The binder covered a mostly helical face of an HPt domain-containing protein from Wohlfahrtiimonas, along with the loop near that target's N terminus. No binding was measured; every structure and outcome here is a computed prediction.

Target: MSSKIPTELLEKYRQSFSEKAEQLTSLLETLSHQAANEGEQRGESIKELHHFVYQLSSSATTYECKALADKTREFLKVVEQGDLNVQATLTCGQALVHLLQHP

Starting 63-residue minibinder: MTKEEFLELLKELAELAKEKGSEEIKKYYKIFKTAFDKNKDDPDALAENLDALKAIVKEFKKQ

Folding the sequences together gives this model.
Amino acid sequence: MSSKIPTELLEKYRQSFSEKAEQLTSLLETLSHQAANEGEQRGESIKELHHFVYQLSSSATTYECKALADKTREFLKVVEQGDLNVQATLTCGQALVHLLQHP
Amino acid sequence: MTKEEFLELLKELAELAKEKGSEEIKKYYKIFKTAFDKNKDDPDALAENLDALKAIVKEFKKQ
């Protein structure tokens, strides 16, 4: 037996991926700009990015999108480190964008 | 209200897990409880998870 979630709902969720990729790209661009130019706003960018990926991790788990759920958890571990690694965050974030664009 | 409907369906899913003694239903309960806790203050995000919860509760009621 496959997933208990109807195929129509799984397809609808996947259809949202391009919009989610656009939103994530915008958040990553903001972080990249602030890391390069104005470090004092970096914390706010990180909070927004964390919140977005936190919710994405929840929906990916709900809709049984394993690769996406796993990558979002990896991203969250990187962002939740005591010393923020901006380059690792951006790299992992781009991998997430890629998964959303090429599911 | 989306939040109230979500909570009612979570209650139903918990009752189904107890009635059927099903570890599978308990697994879905944990997933949706976590989704509620993560999204309760964001109606659009909660609504996305609600559709899946409705389908899951409906499926397990058929069994």
């Amino acid at each position: 037996m496959s997933s208990k979630i109807p195929t129509e709902l799984l397809e609808k969720y996947r259809q949202s991926f391009s919009e989610k990729a656009e939103q994530l790209t915008s958040l990553l661009e903001t972080l990249s700009h602030q890391a390069a130019n104005e470090g004092e706003q970096r914390g706010e960018s990180i909070k927004e990015l964390h919140h977005f990926v936190y919710q994405l991790s929840s929906s990916a788990t709900t809709y049984e999108c394993k690769a996406l759920a796993d990558k979002t958890r990896e991203f969250l571990k990187v962002v939740e480190q005591g010393d923020l690694n901006v380059q690792a965050t951006l790299t992992c974030g781009q991998a997430l964008v890629h998964l959303l664009q090429h599911p | 209200m989306t939040k109230e409907e979500f909570l009612e369906l979570l209650k139903e899913l918990a009752e189904l897990a107890k009635e059927k003694g099903s570890e599978e239903i308990k697994k879905y309960y944990k997933i949706f409880k976590t989704a509620f806790d993560k999204n309760k203050d964001d109606p659009d995000a909660l609504a996305e998870n609600l559709d899946a919860l409705k389908a899951i509760v409906k499926e397990f009621k058929k069994q």

All substitutions were in the binder. Each mutant was made from the running best, initially the starting design, and compared with it.

The first mutant, with serine in place of Glu48 and alanine in place of Ile56, was predicted to underperform the start by far. No reliable pose emerged. Both substitutions shortened contacting side chains in helix 3: Glu48 had met the target's Tyr13 and Lys20, and Ile56 its Lys4 and Ile5.

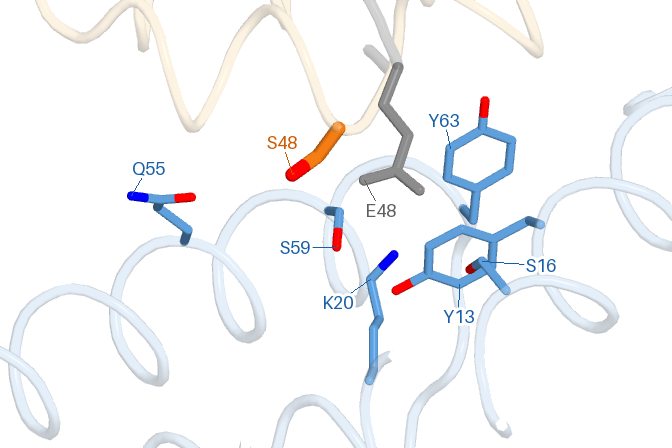
Serine in place of Glu48 near the target's Tyr13, Lys20 and Tyr63, with the old side chain gray, the new one orange and target residues blue. In every panel, a dashed line is a polar contact in that particular model; the discussion ignores those that don't recur across predictions.

Serine in place of Lys38 made the binder a better predicted partner, and it was kept. This helix 2 lysine had lain against the target's Tyr54 and Ser58; serine touched only Tyr54. A long, charged side chain was perhaps unnecessary there.

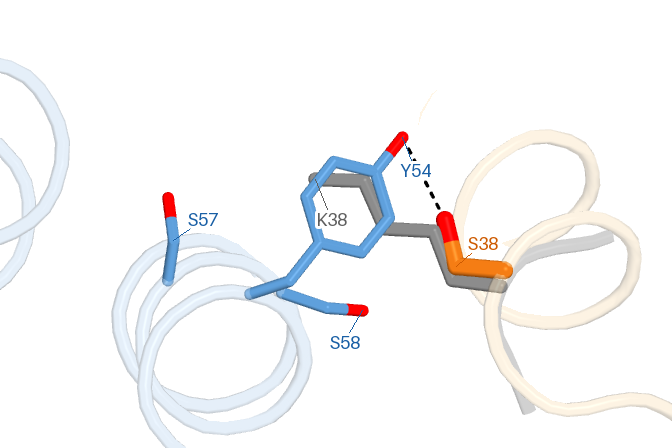
Serine in place of Lys38, beside the target's Tyr54 and Ser58.

Carrying valine in place of Asn39, leucine in place of Glu48 and serine in place of Glu59, the modelled complex appeared more stable, and all three were retained. Leu48 gave up the salt bridge to the target's Lys20 but lay against Tyr13, Ser59 and Tyr63, plausibly a good hydrophobic fit between the rings. Val39, like the asparagine, only grazed the target, and Ser59 eased away from the target's Lys4. Credit could not be divided.

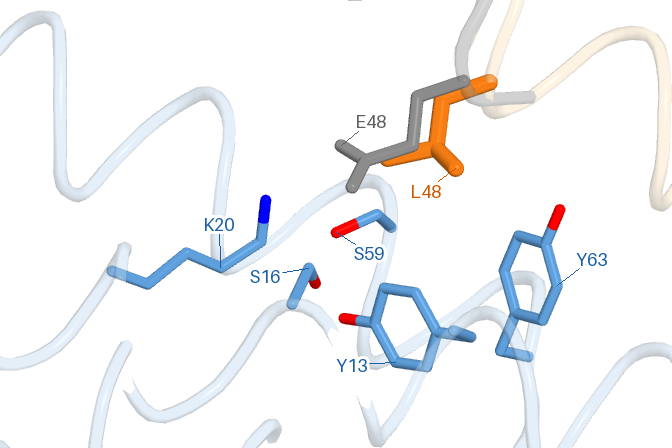
Leucine in place of Glu48, among the target's Tyr13, Ser59 and Tyr63.

Predicted binding with tyrosine in place of Ile56 was severely impaired. The complex had no dependable pose, suggesting that isoleucine's site against the target's Lys4 and Ile5 could not take an aromatic ring.

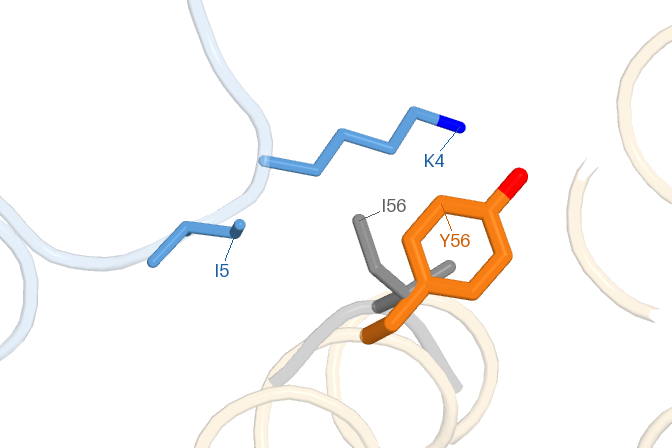
Tyrosine in place of Ile56, near the target's Lys4 and Ile5.

Given tyrosine in place of Ser38 and tryptophan in place of Ile56, the binder was expected to be a much looser partner. Tyr38 still touched the target's Tyr54 but lost serine's hydrogen bond to it. Trp56 left the target's Lys4 and Ile5 for Glu64 and the Thr62 backbone, and the binder's Ile31 and Phe60 lost contacts. Bulk at 56 was again a suspect.

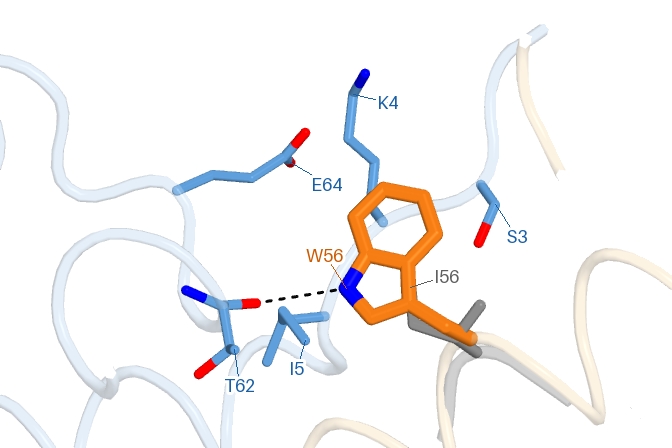
Tryptophan in place of Ile56, with the target's Lys4, Ile5, Thr62 and Glu64.

Introduced together, arginine in place of Lys33 and alanine in place of Ser38 were an improvement for predicted binding, and both were carried forward. Neither residue at 33 touched the target consistently. Ala38 stayed against the target's Tyr54 without the hydrogen bond, so a methyl group seemed enough.

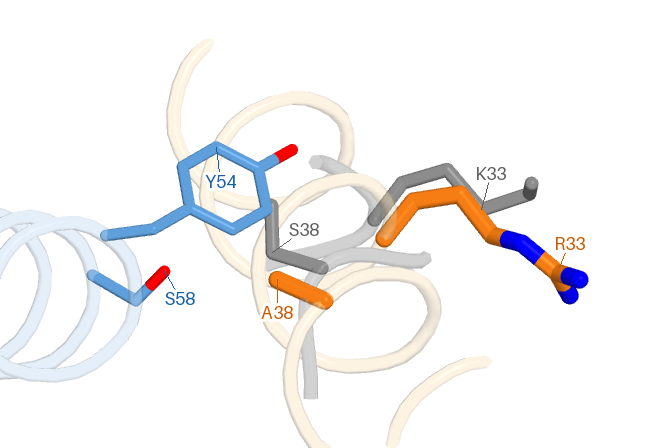
Alanine in place of Ser38 and arginine in place of Lys33, with the target's Tyr54 and Ser58.

The mutant with arginine in place of Lys40 and glutamate in place of Asp51 fell far below the running best in predicted binding. Loop position 40 had no lasting target contact either way. In helix 3, Asp51 had rested on the target's Leu9, whereas the longer glutamate only brushed Leu9 and Tyr63.

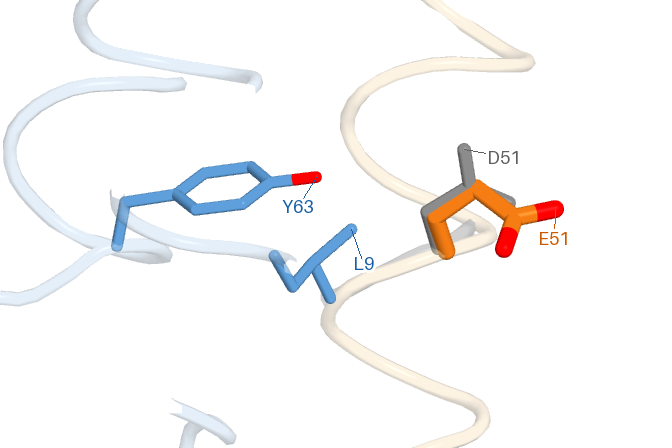
Glutamate in place of Asp51, near the target's Leu9 and Tyr63.

Tyrosine in place of Phe32 and valine in place of Ala55 made modelled binding worse. Tyr32 stayed on the target's Thr62 and added a hydrogen bond to its backbone, and Val55 stayed on Pro6. However, Asp51 lost the target's Leu9 and Ile56 lost its Ile5, as though added bulk had pushed helix 3 away.

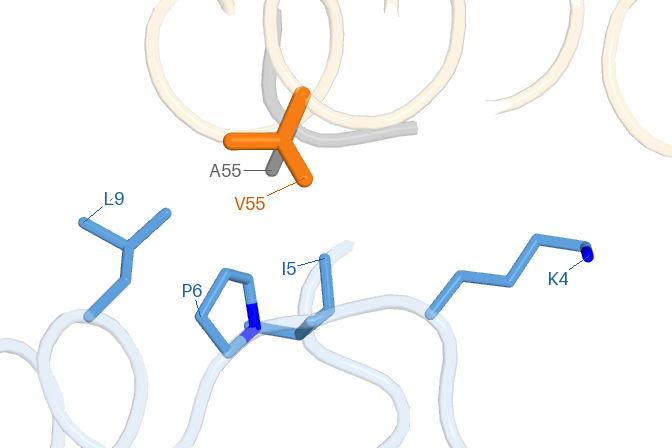
Valine in place of Ala55, near the target's Ile5, Pro6 and Leu9.

With glutamate in place of Asp51 alone, the computed complex appeared less stable. Glu51 kept the contact with the target's Leu9 and formed a salt bridge to Lys12, so the contacts did not explain the decline.

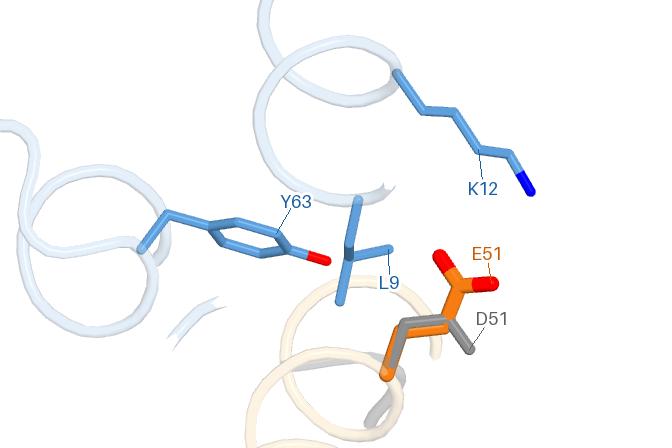
Glutamate in place of Asp51, with the target's Leu9, Lys12 and Tyr63.

Predicted binding with glutamine in place of Glu24, isoleucine in place of Phe32 and tyrosine in place of Leu48 was greatly impaired. No trustworthy pose was found. The substitutions removed the charge paired with the target's Lys4, reshaped the side chain on Thr62 and put a ring where leucine had fitted against Tyr13 and Tyr63; any could have been responsible.

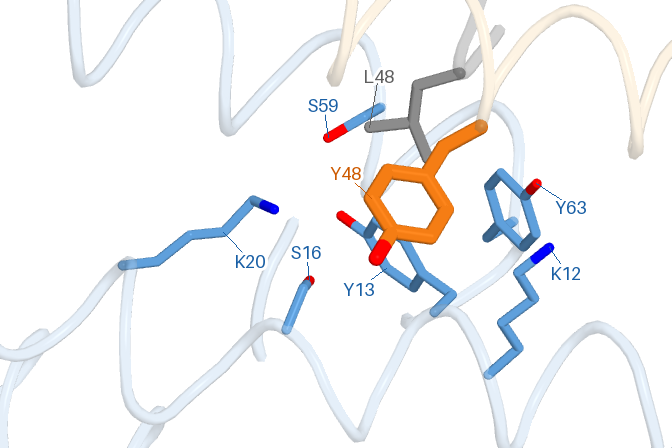
Tyrosine in place of Leu48, near the target's Tyr13, Ser59 and Tyr63.

With serine back in place of Ala38, the target was expected to find the binder a looser partner. The hydrogen bond to the target's Tyr54 returned, but perhaps did not repay the cost of taking a hydroxyl out of water. Alanine also favors helices. This reversal supported its part in the earlier gain.

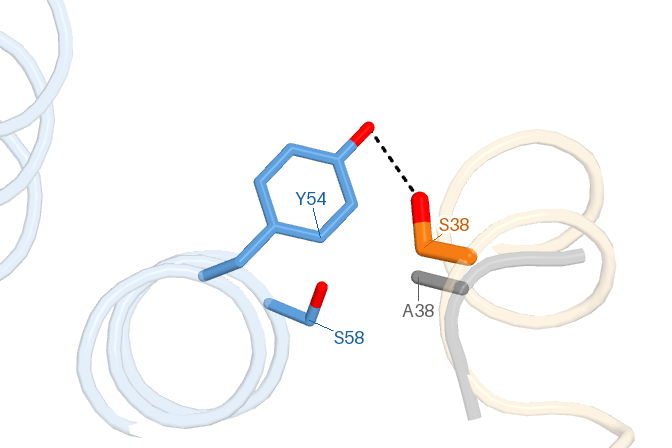
Serine in place of Ala38, beside the target's Tyr54 and Ser58.

Phenylalanine in place of Tyr29, phenylalanine in place of Val39 and asparagine in place of Asp42 were together a large setback for predicted binding. The pose became uncertain. Tyr29 had made no regular target contact, Val39 had skimmed the target's Gln55 and Ser58, and Asp42 had rested on Gln55. Crowding at 39 was one possible cause.

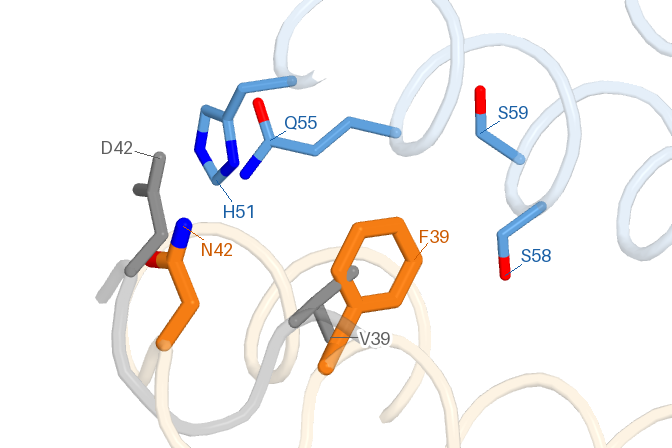
Phenylalanine in place of Val39 and asparagine in place of Asp42, near the target's Gln55 and Ser58.

The mutant carrying leucine in place of Phe32 and serine in place of Ala38 was predicted to underperform the running best by a wide margin. The positions still touched the target's Thr62 and Tyr54, respectively, although the binder's Ala52 lost Thr62. Serine had already been unfavorable alone, but the contacts did little to explain so large a drop.

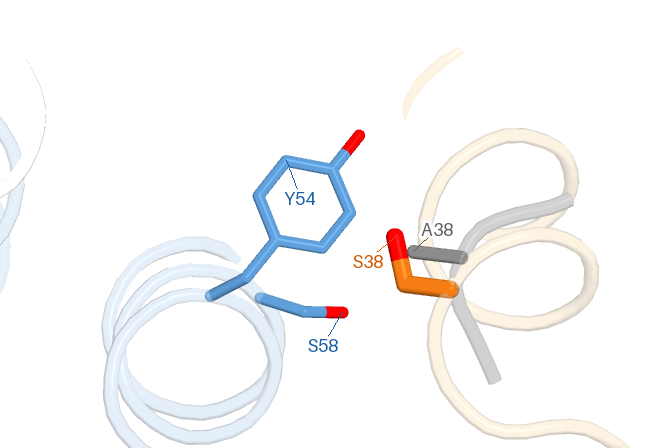
Serine in place of Ala38, with the target's Tyr54 and Ser58.

Tryptophan in place of Phe32 and arginine in place of Ala55 made predicted binding far worse. The binder could not be placed reliably. Both side chains grew at existing contacts, against the target's Thr62 and Pro6, where room may have been limited.

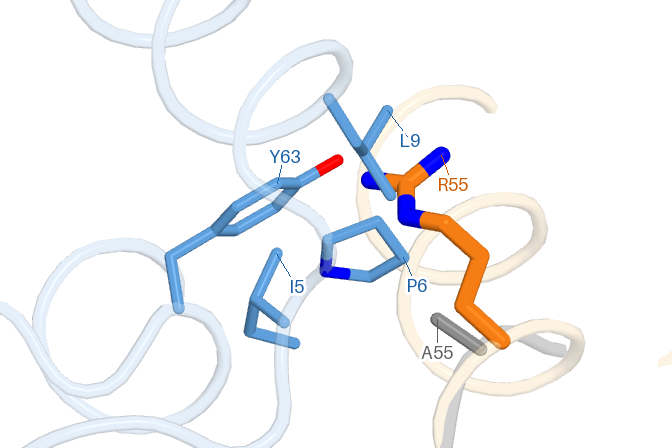
Arginine in place of Ala55, overlaid on the earlier design's pose near the target's Pro6 and Leu9.

Carrying isoleucine in place of Leu48, the modelled complex appeared less stable. Isoleucine kept the target's Tyr13 and Tyr63, including the backbone hydrogen bond, but lost Ser59. Since the two residues are isomers, side-chain shape probably mattered.

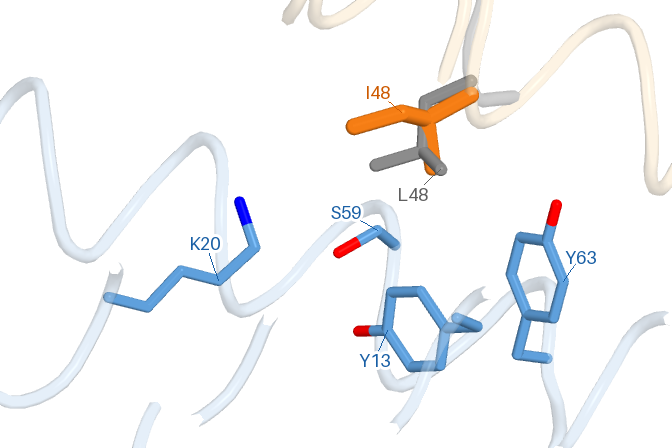
Isoleucine in place of Leu48, among the target's Tyr13, Ser59 and Tyr63.

Computed binding with phenylalanine in place of Glu24 and aspartate in place of Val39 was heavily impaired. Phe24 traded the salt bridge to the target's Lys4 for packing against Met1 and Lys4, while Asp39 hydrogen-bonded to Ser58. Other contacts formed around the binder's loop, but Asp51 and Ala52 lost the target's Leu9 and Thr62, respectively, suggesting a shifted fit.

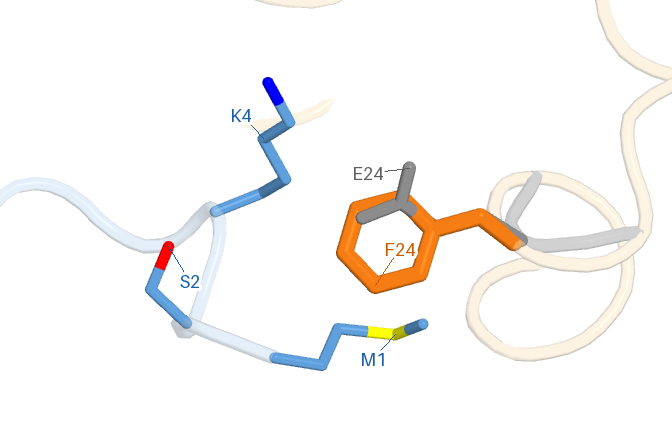
Phenylalanine in place of Glu24 near the target's Met1 and Lys4, with the old binder overlaid on the new pose.

Given asparagine in place of Asp42 and glutamate in place of Ala45, the binder was expected to be a tighter partner, and it became the running best. Asn42 added a hydrogen bond to its contact with the target's Gln55. Whereas Ala45 had hardly reached Gln55, Glu45 formed a salt bridge with the target's Lys20, once paired with Glu48. Either could have helped, even though Leu48 lost the target's Ser59.

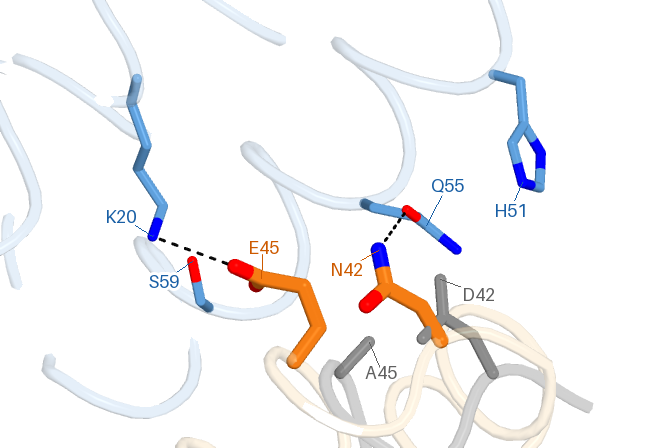
Asparagine in place of Asp42 and glutamate in place of Ala45, with the target's Lys20, Gln55 and Ser59.

Asparagine in place of Glu24, methionine in place of Phe32 and arginine in place of Ala52 were a major setback for predicted binding. No convincing pose remained. Glu24 had only grazed the target's Lys4, and Phe32 had rested on Thr62. Ala52 had sat against Thr62 and Tyr63, where arginine may not have fitted.

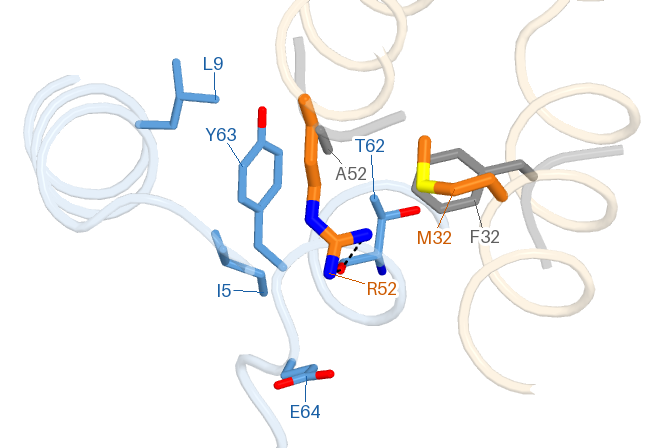
Arginine in place of Ala52 and methionine in place of Phe32, near the target's Thr62 and Tyr63.

The mutant with leucine in place of Phe32 alone was predicted to outperform the running best, and it was kept. Leucine stayed on the target's Thr62. The binder's Glu45 and Asn49 gained hydrogen bonds to the target's Ser59, and Asn49 settled against Thr62, although Ile56 lost Lys4. The smaller side chain may have let the helices seat differently. Leucine had fared badly alongside Ser38, before Asn42 and Glu45 were present, so its benefit may have depended on context.

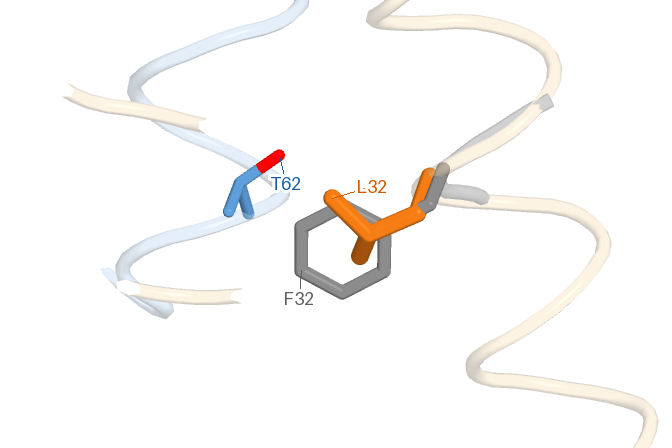
Leucine in place of Phe32, beside the target's Thr62.

This was the best design overall, with a confidently modelled interface and predicted binding far better than the start. It carried Leu32, Arg33, Ala38, Val39, Asn42, Glu45, Leu48 and Ser59.

Final design: MTKEEFLELLKELAELAKEKGSEEIKKYYKILRTAFDAVKDNPDELALNLDALKAIVKSFKKQ

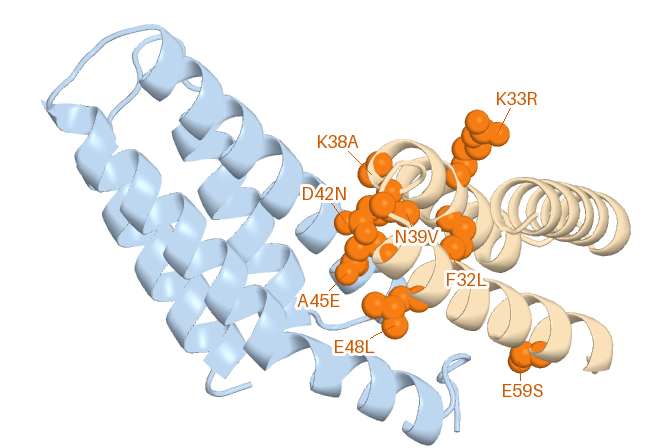
The final complex, with the target pale blue, the binder pale orange and side chains that differ from the start as orange spheres.

For this target, the predictions favored compact nonpolar side chains on the binder: leucine at 32 against the target's Thr62, alanine at 38 against Tyr54, leucine at 48 by Tyr13 and Tyr63, and isoleucine at 56 against Ile5. Alanines at 52 and 55 sat against the target's Tyr63 and Pro6. Among polar contacts, the favored design paired its Glu24, Glu45 and Asp51 with the target's Lys4, Lys20 and Lys12, respectively, and hydrogen-bonded Asn42 to the target's Gln55 and Asn49 to its Ser59 and Thr62.

The predictions disfavored tyrosine at 56, lysine or serine at 38, isoleucine at 48 and glutamate at 51. Larger residues at 32, 52 and 55, phenylalanine or aspartate at 39, and replacements for Glu24 also fared poorly, though only in combinations. An added hydrogen bond or salt bridge did not by itself ensure better predicted binding.